Designing a minibinder against D,D-heptose 1,7-bisphosphate phosphatase

How can a small protein grip a surface that mixes charged groups with greasy ones? This site on bacterial D,D-heptose 1,7-bisphosphate phosphatase offers arginines and glutamates, which are costly to bury without a partner, alongside tyrosine rings and aliphatic side chains. Our 63-residue binder meets it mainly with its second and third helices. Every structure and binding effect described here is a computational prediction, not a measurement.

Target sequence: MAHRAVFLDRDGTINEEVGYVNHLDRFYLLPRSAKAIRLLNEHHYKTVVVTNQSGVARGYFPESLVEAVHKKMADLLEREGAHLDGIYYCPHHPHEGEPPYRQRCRCRKPATGLVEEAVRMLDLDLRGSYVVGDRGMDMEFAQAVGVMGVLVLTGYGRGEWEYLRDRWKVKPAYVAEDLYDAAQWIVEQDAK

Starting binder: QSPFATAEEVLASFLDEEGFNGGETVLQFRLRAMRFAAENEFDTHDQIEDVLDAAAREYYRRR

Folding the sequences together gives this model.
Amino acid sequence: MAHRAVFLDRDGTINEEVGYVNHLDRFYLLPRSAKAIRLLNEHHYKTVVVTNQSGVARGYFPESLVEAVHKKMADLLEREGAHLDGIYYCPHHPHEGEPPYRQRCRCRKPATGLVEEAVRMLDLDLRGSYVVGDRGMDMEFAQAVGVMGVLVLTGYGRGEWEYLRDRWKVKPAYVAEDLYDAAQWIVEQDAK
Amino acid sequence: QSPFATAEEVLASFLDEEGFNGGETVLQFRLRAMRFAAENEFDTHDQIEDVLDAAAREYYRRR
Repeated sequence: MAHRAVFLDRDGTINEEVGYVNHLDRFYLLPRSAKAIRLLNEHHYKTVVVTNQSGVARGYFPESLVEAVHKKMADLLEREGAHLDGIYYCPHHPHEGEPPYRQRCRCRKPATGLVEEAVRMLDLDLRGSYVVGDRGMDMEFAQAVGVMGVLVLTGYGRGEWEYLRDRWKVKPAYVAEDLYDAAQWIVEQDAK
Repeated sequence: QSPFATAEEVLASFLDEEGFNGGETVLQFRLRAMRFAAENEFDTHDQIEDVLDAAAREYYRRR
């Protein structure tokens, strides 16, 4: 049976935007992230992280650090009664670093390769699914996936919304104060 | 069209005009750099990403 999903950006959406999470101590949840993800869990959405981690390609940290951060993320959420159903990241950049990380790939957002993988692995139905992120690029990603995009004003979202929205080719379906506001809006669409 | 060719040029001009503010977080600093980039038409997704990368590196170099 296919499942609806919410595809979540990591930095600035789930955890505080700190430039680069290059040490475990730089990773901490935004105040309402666990509550938001728990609400989505309770309404039977698969929660799937999709994040570009170009710091790997740029040489700032190894993939092993990204994986340790993702374990910490999962552990912090579980302590709050929330869970993630999938965690996917792209370590590449088209122009920075060295092979194999310097490449044009299908996994760097707004390309859809990580969603395609998640759909196969988790038996997802994109109808009634969403993308949530803090960047205008996440709205283009939502369109490329074929789902509604929700912008959060945490992380870079307020700056993107205030300074750059007139440049955007794809507008969000909703602009949320944070991930919890986004989750509430998403769940409310079910009642319609 | 931007008067700047690179994110490093954007950041240098930004710092010359505005500098660091005392007590600001890396996010606050990068949002000010983002605003400056947008005001100078250095504003594609890739251009903004490069400015934010340069700003993060500069913030942590000085802190």

Each variant is compared with the working design, the best so far. Changes always refer to the binder.

Problem: Is complex formation favoured or disfavoured by E49I+Y60W? On helix 3, binder E49 forms salt bridges with target R58 and R108, while binder Y60 touches target R26 and hydrogen-bonds to the target's V18 backbone.

Solution: Strongly disfavoured, in the prediction. No reliable binding arrangement emerges. Isoleucine cannot pair with arginines and tryptophan lacks tyrosine's hydroxyl, so either could be responsible.

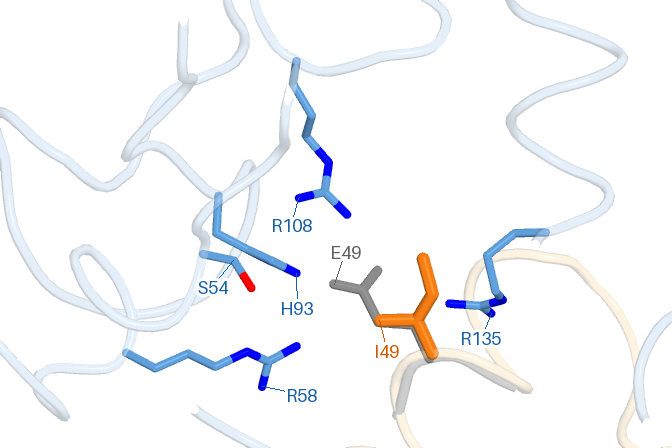
E49I overlaid on the working design's pose near target R58 and R108, with the old side chain gray, the new one orange and target residues blue. Throughout, dashed lines are the polar contacts of just the one model drawn; some don't hold up in repeat predictions, and the text doesn't count them.

Problem: Should we expect F20Y+V26E to leave binding intact, or change it? Binder F20, in a loop, has no lasting target contact; binder V26, on helix 2, rests against target V18.

Solution: Change it for the better, by prediction, and this becomes the working design. Binder Y20 still makes no lasting contact, but E26 forms a salt bridge with target R26. That pairing may offset the loss of binder R30's bridge to target E17 and binder Y60's contacts, though the two changes cannot be credited separately.

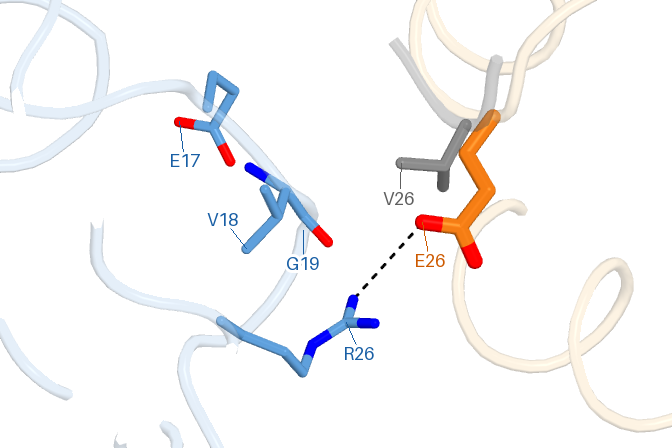
V26E beside target V18 and R26.

Problem: Is E41M+E49Y expected to keep, gain or lose binding? Binder E41, in a loop, only grazes target R167; binder E49 pairs with target R58 and R108.

Solution: Likely to lose a great deal, with no dependable complex modelled. Since E41 is peripheral, removing E49's charge is the likelier cause.

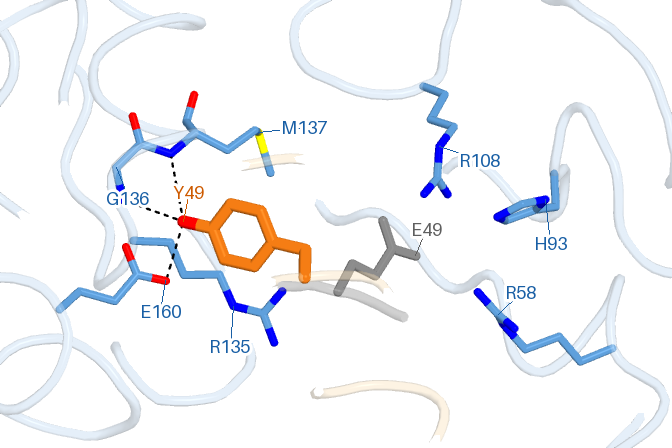
E49Y near target R58, R108 and R135.

Problem: Does L27V+E49K favour or disfavour the complex? Binder L27, on helix 2, nestles against target E17, G155 and Y156, and binder E49 retains its salt bridges.

Solution: It is predicted to disfavour it heavily, and the binder's placement becomes uncertain. Lysine would bring positive charge toward the target's arginines, and the shorter valine may leave a gap.

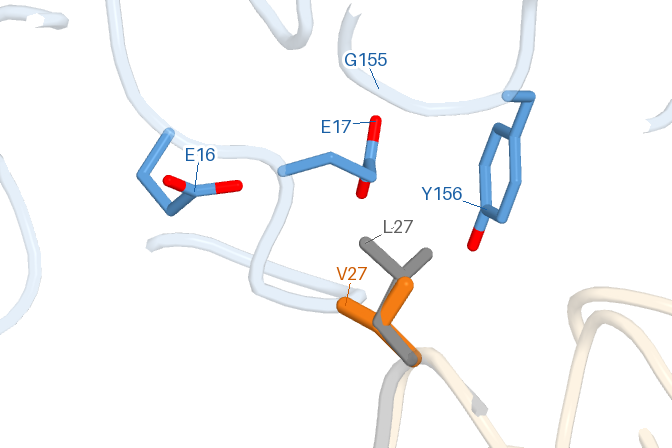
L27V overlaid on the working design's pose near target E17, G155 and Y156.

Problem: Would R35Y+D53A alter binding? Binder R35, on helix 2, leans on target Y163. Binder D53, on helix 3, forms a salt bridge with target R58 and hydrogen bonds with target Y20 and Y60.

Solution: Yes, predicted binding is much worse, and no trustworthy arrangement appears. Alanine can make none of aspartate's polar links, a plausible cause, although R35Y may contribute.

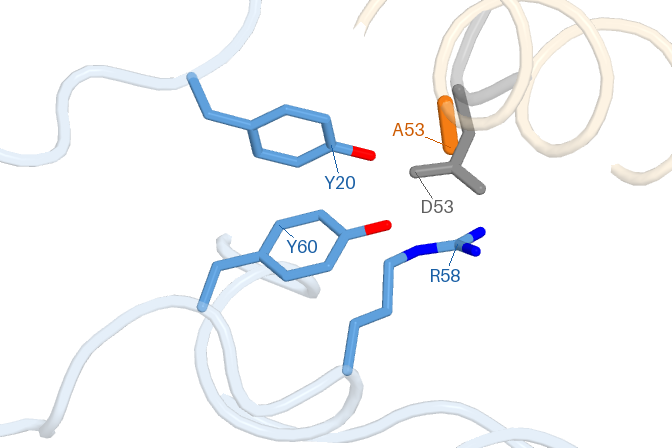
D53A among target Y20, R58 and Y60.

Problem: Will L27A+L31P keep, gain or lose binding? Both binder leucines sit on helix 2 against target Y156, with L27 also reaching target E17 and G155.

Solution: A large loss is expected, and the model settles on no clear complex. Alanine removes much of the nonpolar surface, while proline, lacking a backbone NH, probably disrupts the helix.

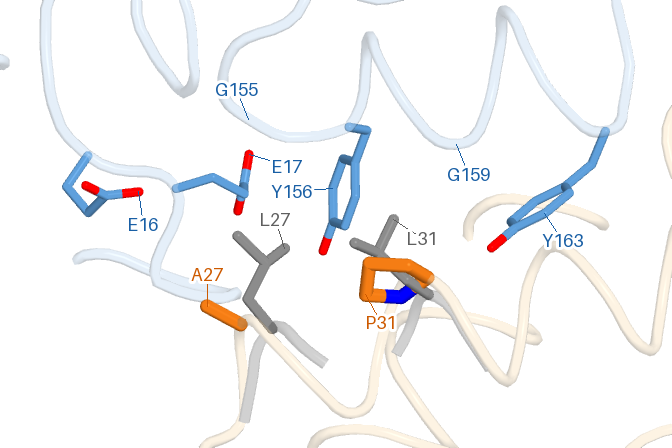
L27A+L31P overlaid on the working design's pose near target E17, G155, Y156 and Y163.

Problem: Is association favoured or disfavoured by L27K+E49T? Binder L27 covers part of target Y156, and binder E49 engages target R58 and R108.

Solution: Sharply disfavoured in the model, which cannot place the binder reliably. Lysine might seem a match for nearby target E17, but it puts charge into a leucine's niche, and threonine cannot replace the salt bridges.

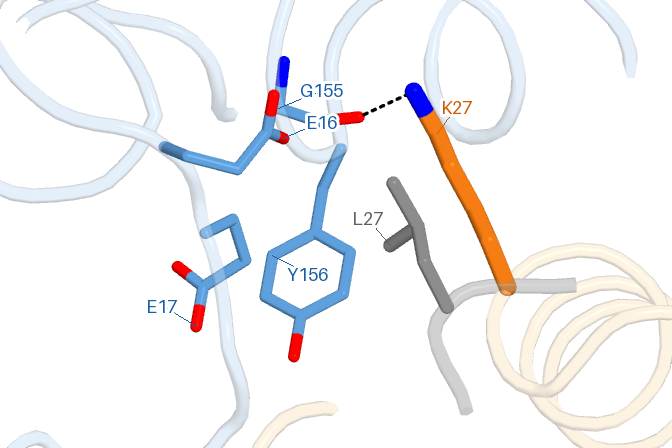
L27K beside target E16, E17 and Y156.

Problem: Should E26L+M34W leave binding intact? Binder E26 pairs with target R26. Further along helix 2, binder M34 lies among target Y156, G159, E160, Y163 and L164.

Solution: No, it is predicted to make it far worse. Binder L26 merely brushes target V18 and G19. W34 keeps target Y156, E160 and L164 but loses G159 and Y163, while binder A38 parts from target Y163 and binder I48 from target L164. The rigid ring probably fits less well than flexible methionine, and a new salt bridge from binder D46 to target R108 does not compensate.

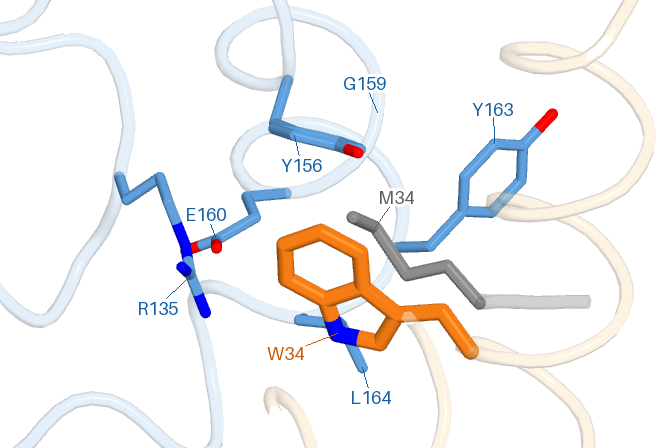
M34W among target Y156, G159, E160, Y163 and L164.

Problem: What is expected of I48V+D53V: binding kept, gained or lost? On helix 3, binder I48 touches target L164, and binder D53 links target Y20, R58 and Y60.

Solution: Likely lost, by a wide margin, with no credible complex. I48V trims just one carbon, so losing D53's carboxylate seems the greater disturbance.

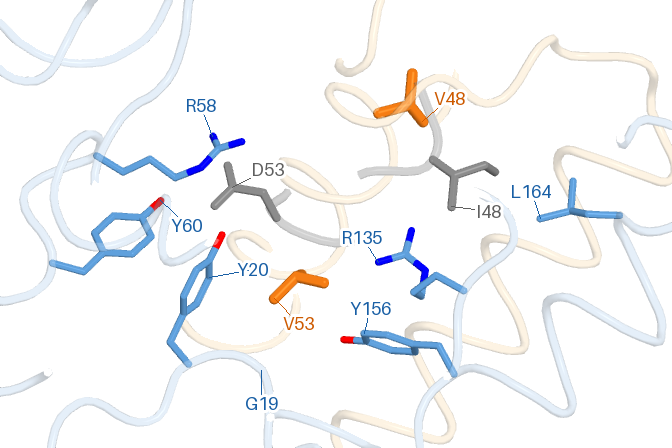
I48V+D53V overlaid on the working design's pose near target Y20, R58, Y60 and L164.

Problem: Is the complex favoured or disfavoured by L52R+D53E? Binder L52, on helix 3, rests on target Y156, next to binder D53 and its bridge to target R58.

Solution: Greatly disfavoured, as computed, leaving the arrangement unresolved. Glutamate keeps the charge but may overreach. Alternatively, arginine may be too long and polar for the leucine's place.

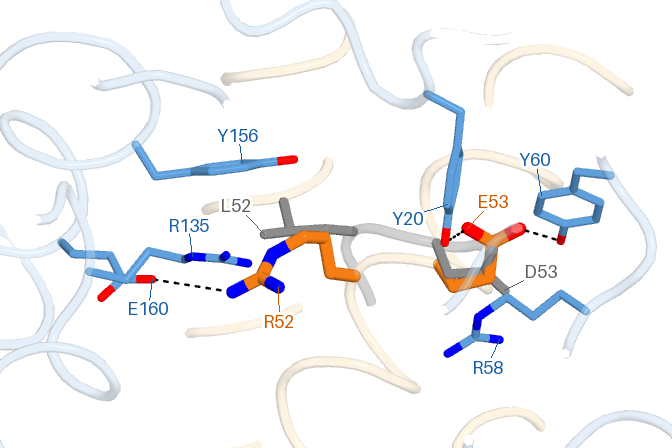
L52R+D53E near target Y20, R58, Y60 and Y156.

Problem: Do we expect M34I+D53A to preserve binding or change it? Binder M34 spans target Y156, G159, E160, Y163 and L164; binder D53 bonds with target Y20, R58 and Y60.

Solution: Change it, much for the worse in the prediction. Binder I34 reaches only target L164, and A53 only target Y20. Binder R57 now sits close to target R58, so repulsion may add to the cost of the lost packing and polar bonds.

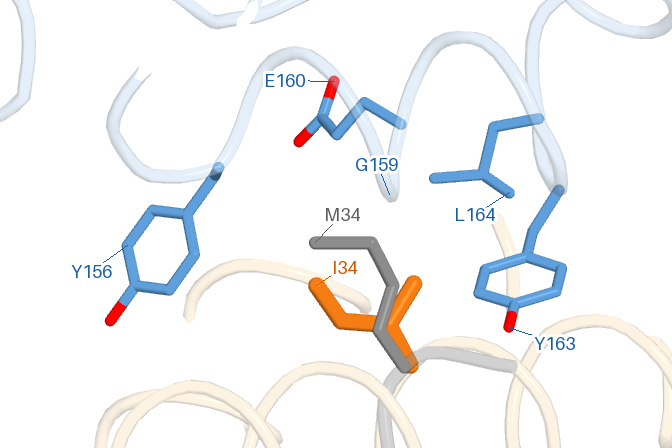
M34I near target Y156, Y163 and L164.

Problem: Is E26V+R30N likely to keep, gain or lose binding? Binder E26 pairs with target R26. Binder R30, a helical turn away, touches target V18, G19 and Y156, hydrogen-bonding to the last.

Solution: Likely to gain, and both changes enter the working design. The restored V26 meets target V18 again, and N30 keeps its contact and hydrogen bond with target Y156. Binder A56 now touches target G19 and binder Y60 regains the target's V18 backbone, although binder D53 loses its hydrogen bond to target Y20. The compact asparagine may let helix 3 settle closer, but its effect is not isolated.

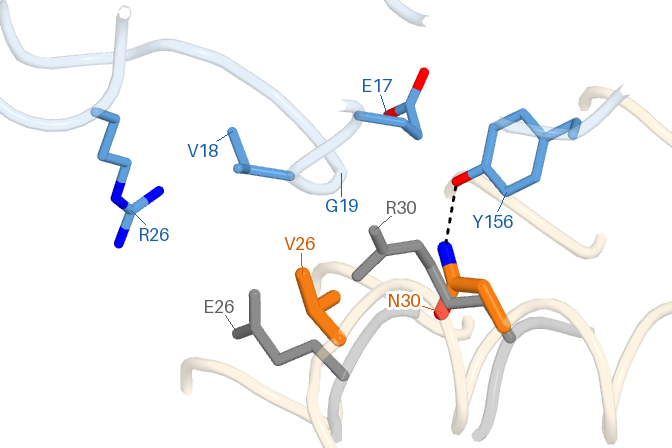
E26V+R30N beside target V18, G19, R26 and Y156.

Problem: Does A38M+Y60K favour or disfavour binding? Binder A38, on helix 2, touches target Y163 and L164, and its backbone hydrogen-bonds to target R167. Binder Y60 contacts target Y20, R26 and the V18 backbone.

Solution: The prediction disfavours it strongly. Binder M38 keeps target L164 and R167 but leaves Y163, and K60 finds no stable partner. Binder V26, L27 and M34 lose target V18, E17 and Y156 respectively, suggesting that the added bulk, the missing ring or both shift helix 2.

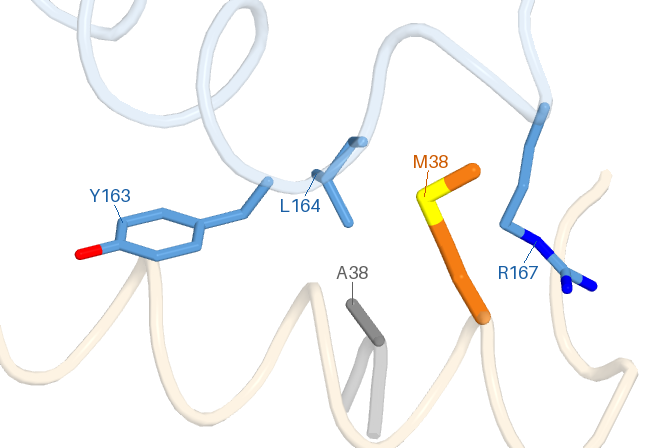
A38M beside target Y163, L164 and R167.

Problem: Should L52I+Y60R leave binding as it is? Binder L52 lies against target Y156, while binder Y60 meets target V18, Y20 and R26.

Solution: No, predicted binding is worse. Binder I52 still touches target Y156, but R60 only skims target N22, and binder M34 loses target E160. Giving up tyrosine's ring and backbone hydrogen bond is the likelier cause.

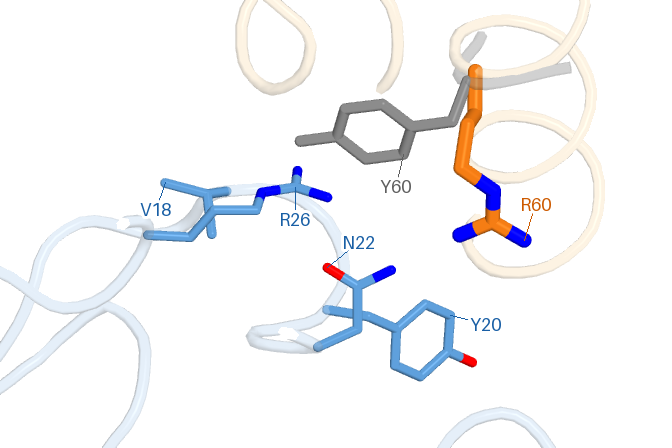
Y60R near target V18, Y20, N22 and R26.

Problem: Would M34K+R57V be expected to keep, gain or lose binding? Binder M34 fills the space around target Y156, Y163 and L164. Binder R57, on helix 3, touches and hydrogen-bonds to target Y60.

Solution: A severe loss is likely, with no convincing complex. Lysine would probably bury a charge in largely nonpolar surroundings, despite nearby target E160, and valine cannot supply arginine's hydrogen bond.

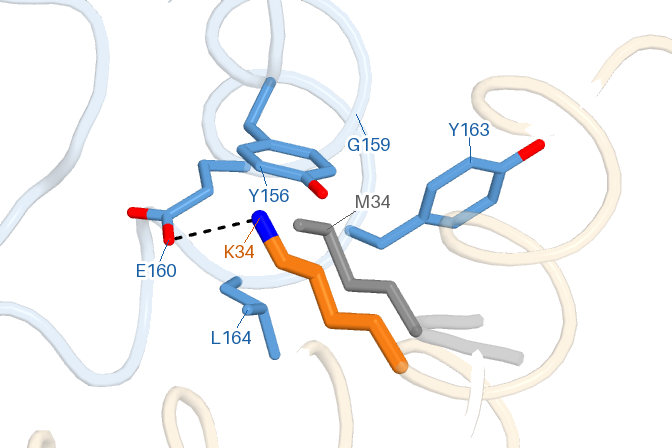
M34K among target Y156, E160, Y163 and L164.

The best design overall comes from the E26V+R30N variant. Because position 26 returns to valine, it differs from the start only by F20Y+R30N. Its interface is modelled confidently and its predicted binding is far better than the start's, although contacts do not explain any part played by F20Y.

Final binder: QSPFATAEEVLASFLDEEGYNGGETVLQFNLRAMRFAAENEFDTHDQIEDVLDAAAREYYRRR

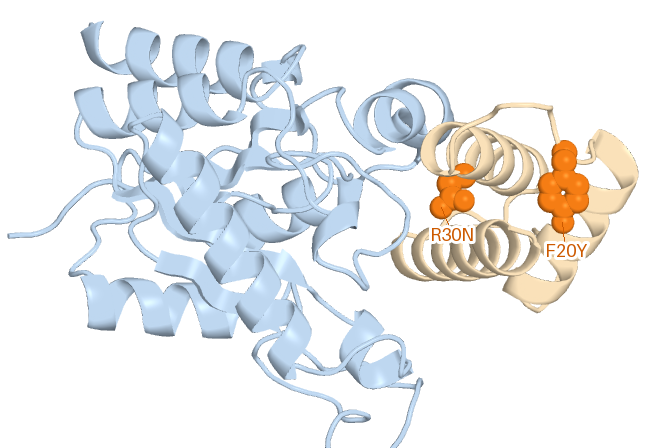
The final complex, with the target pale blue, the binder pale orange and side chains that differ from the start as orange spheres.

What, then, does this target want? Because changes came in pairs, the lessons for single positions are inferences. The predictions favour a nonpolar patch around target Y156, Y163 and L164, built from binder leucines at 27, 31 and 52, isoleucine at 48, a flexible methionine at 34 and a small alanine at 38. Beside it, they favour acids facing the target's arginines: binder E49 for target R58 and R108, and binder D53 for target R58 and Y60. At the edge, they favour binder N30 hydrogen-bonding to target Y156, with binder V26 and Y60 against target V18.

The predictions argue against removing or reversing the charges at binder 49 and 53, putting charge or proline into the nonpolar patch, shortening binder L27, making binder 34 bulky or branched, and trading binder Y60 for a basic side chain.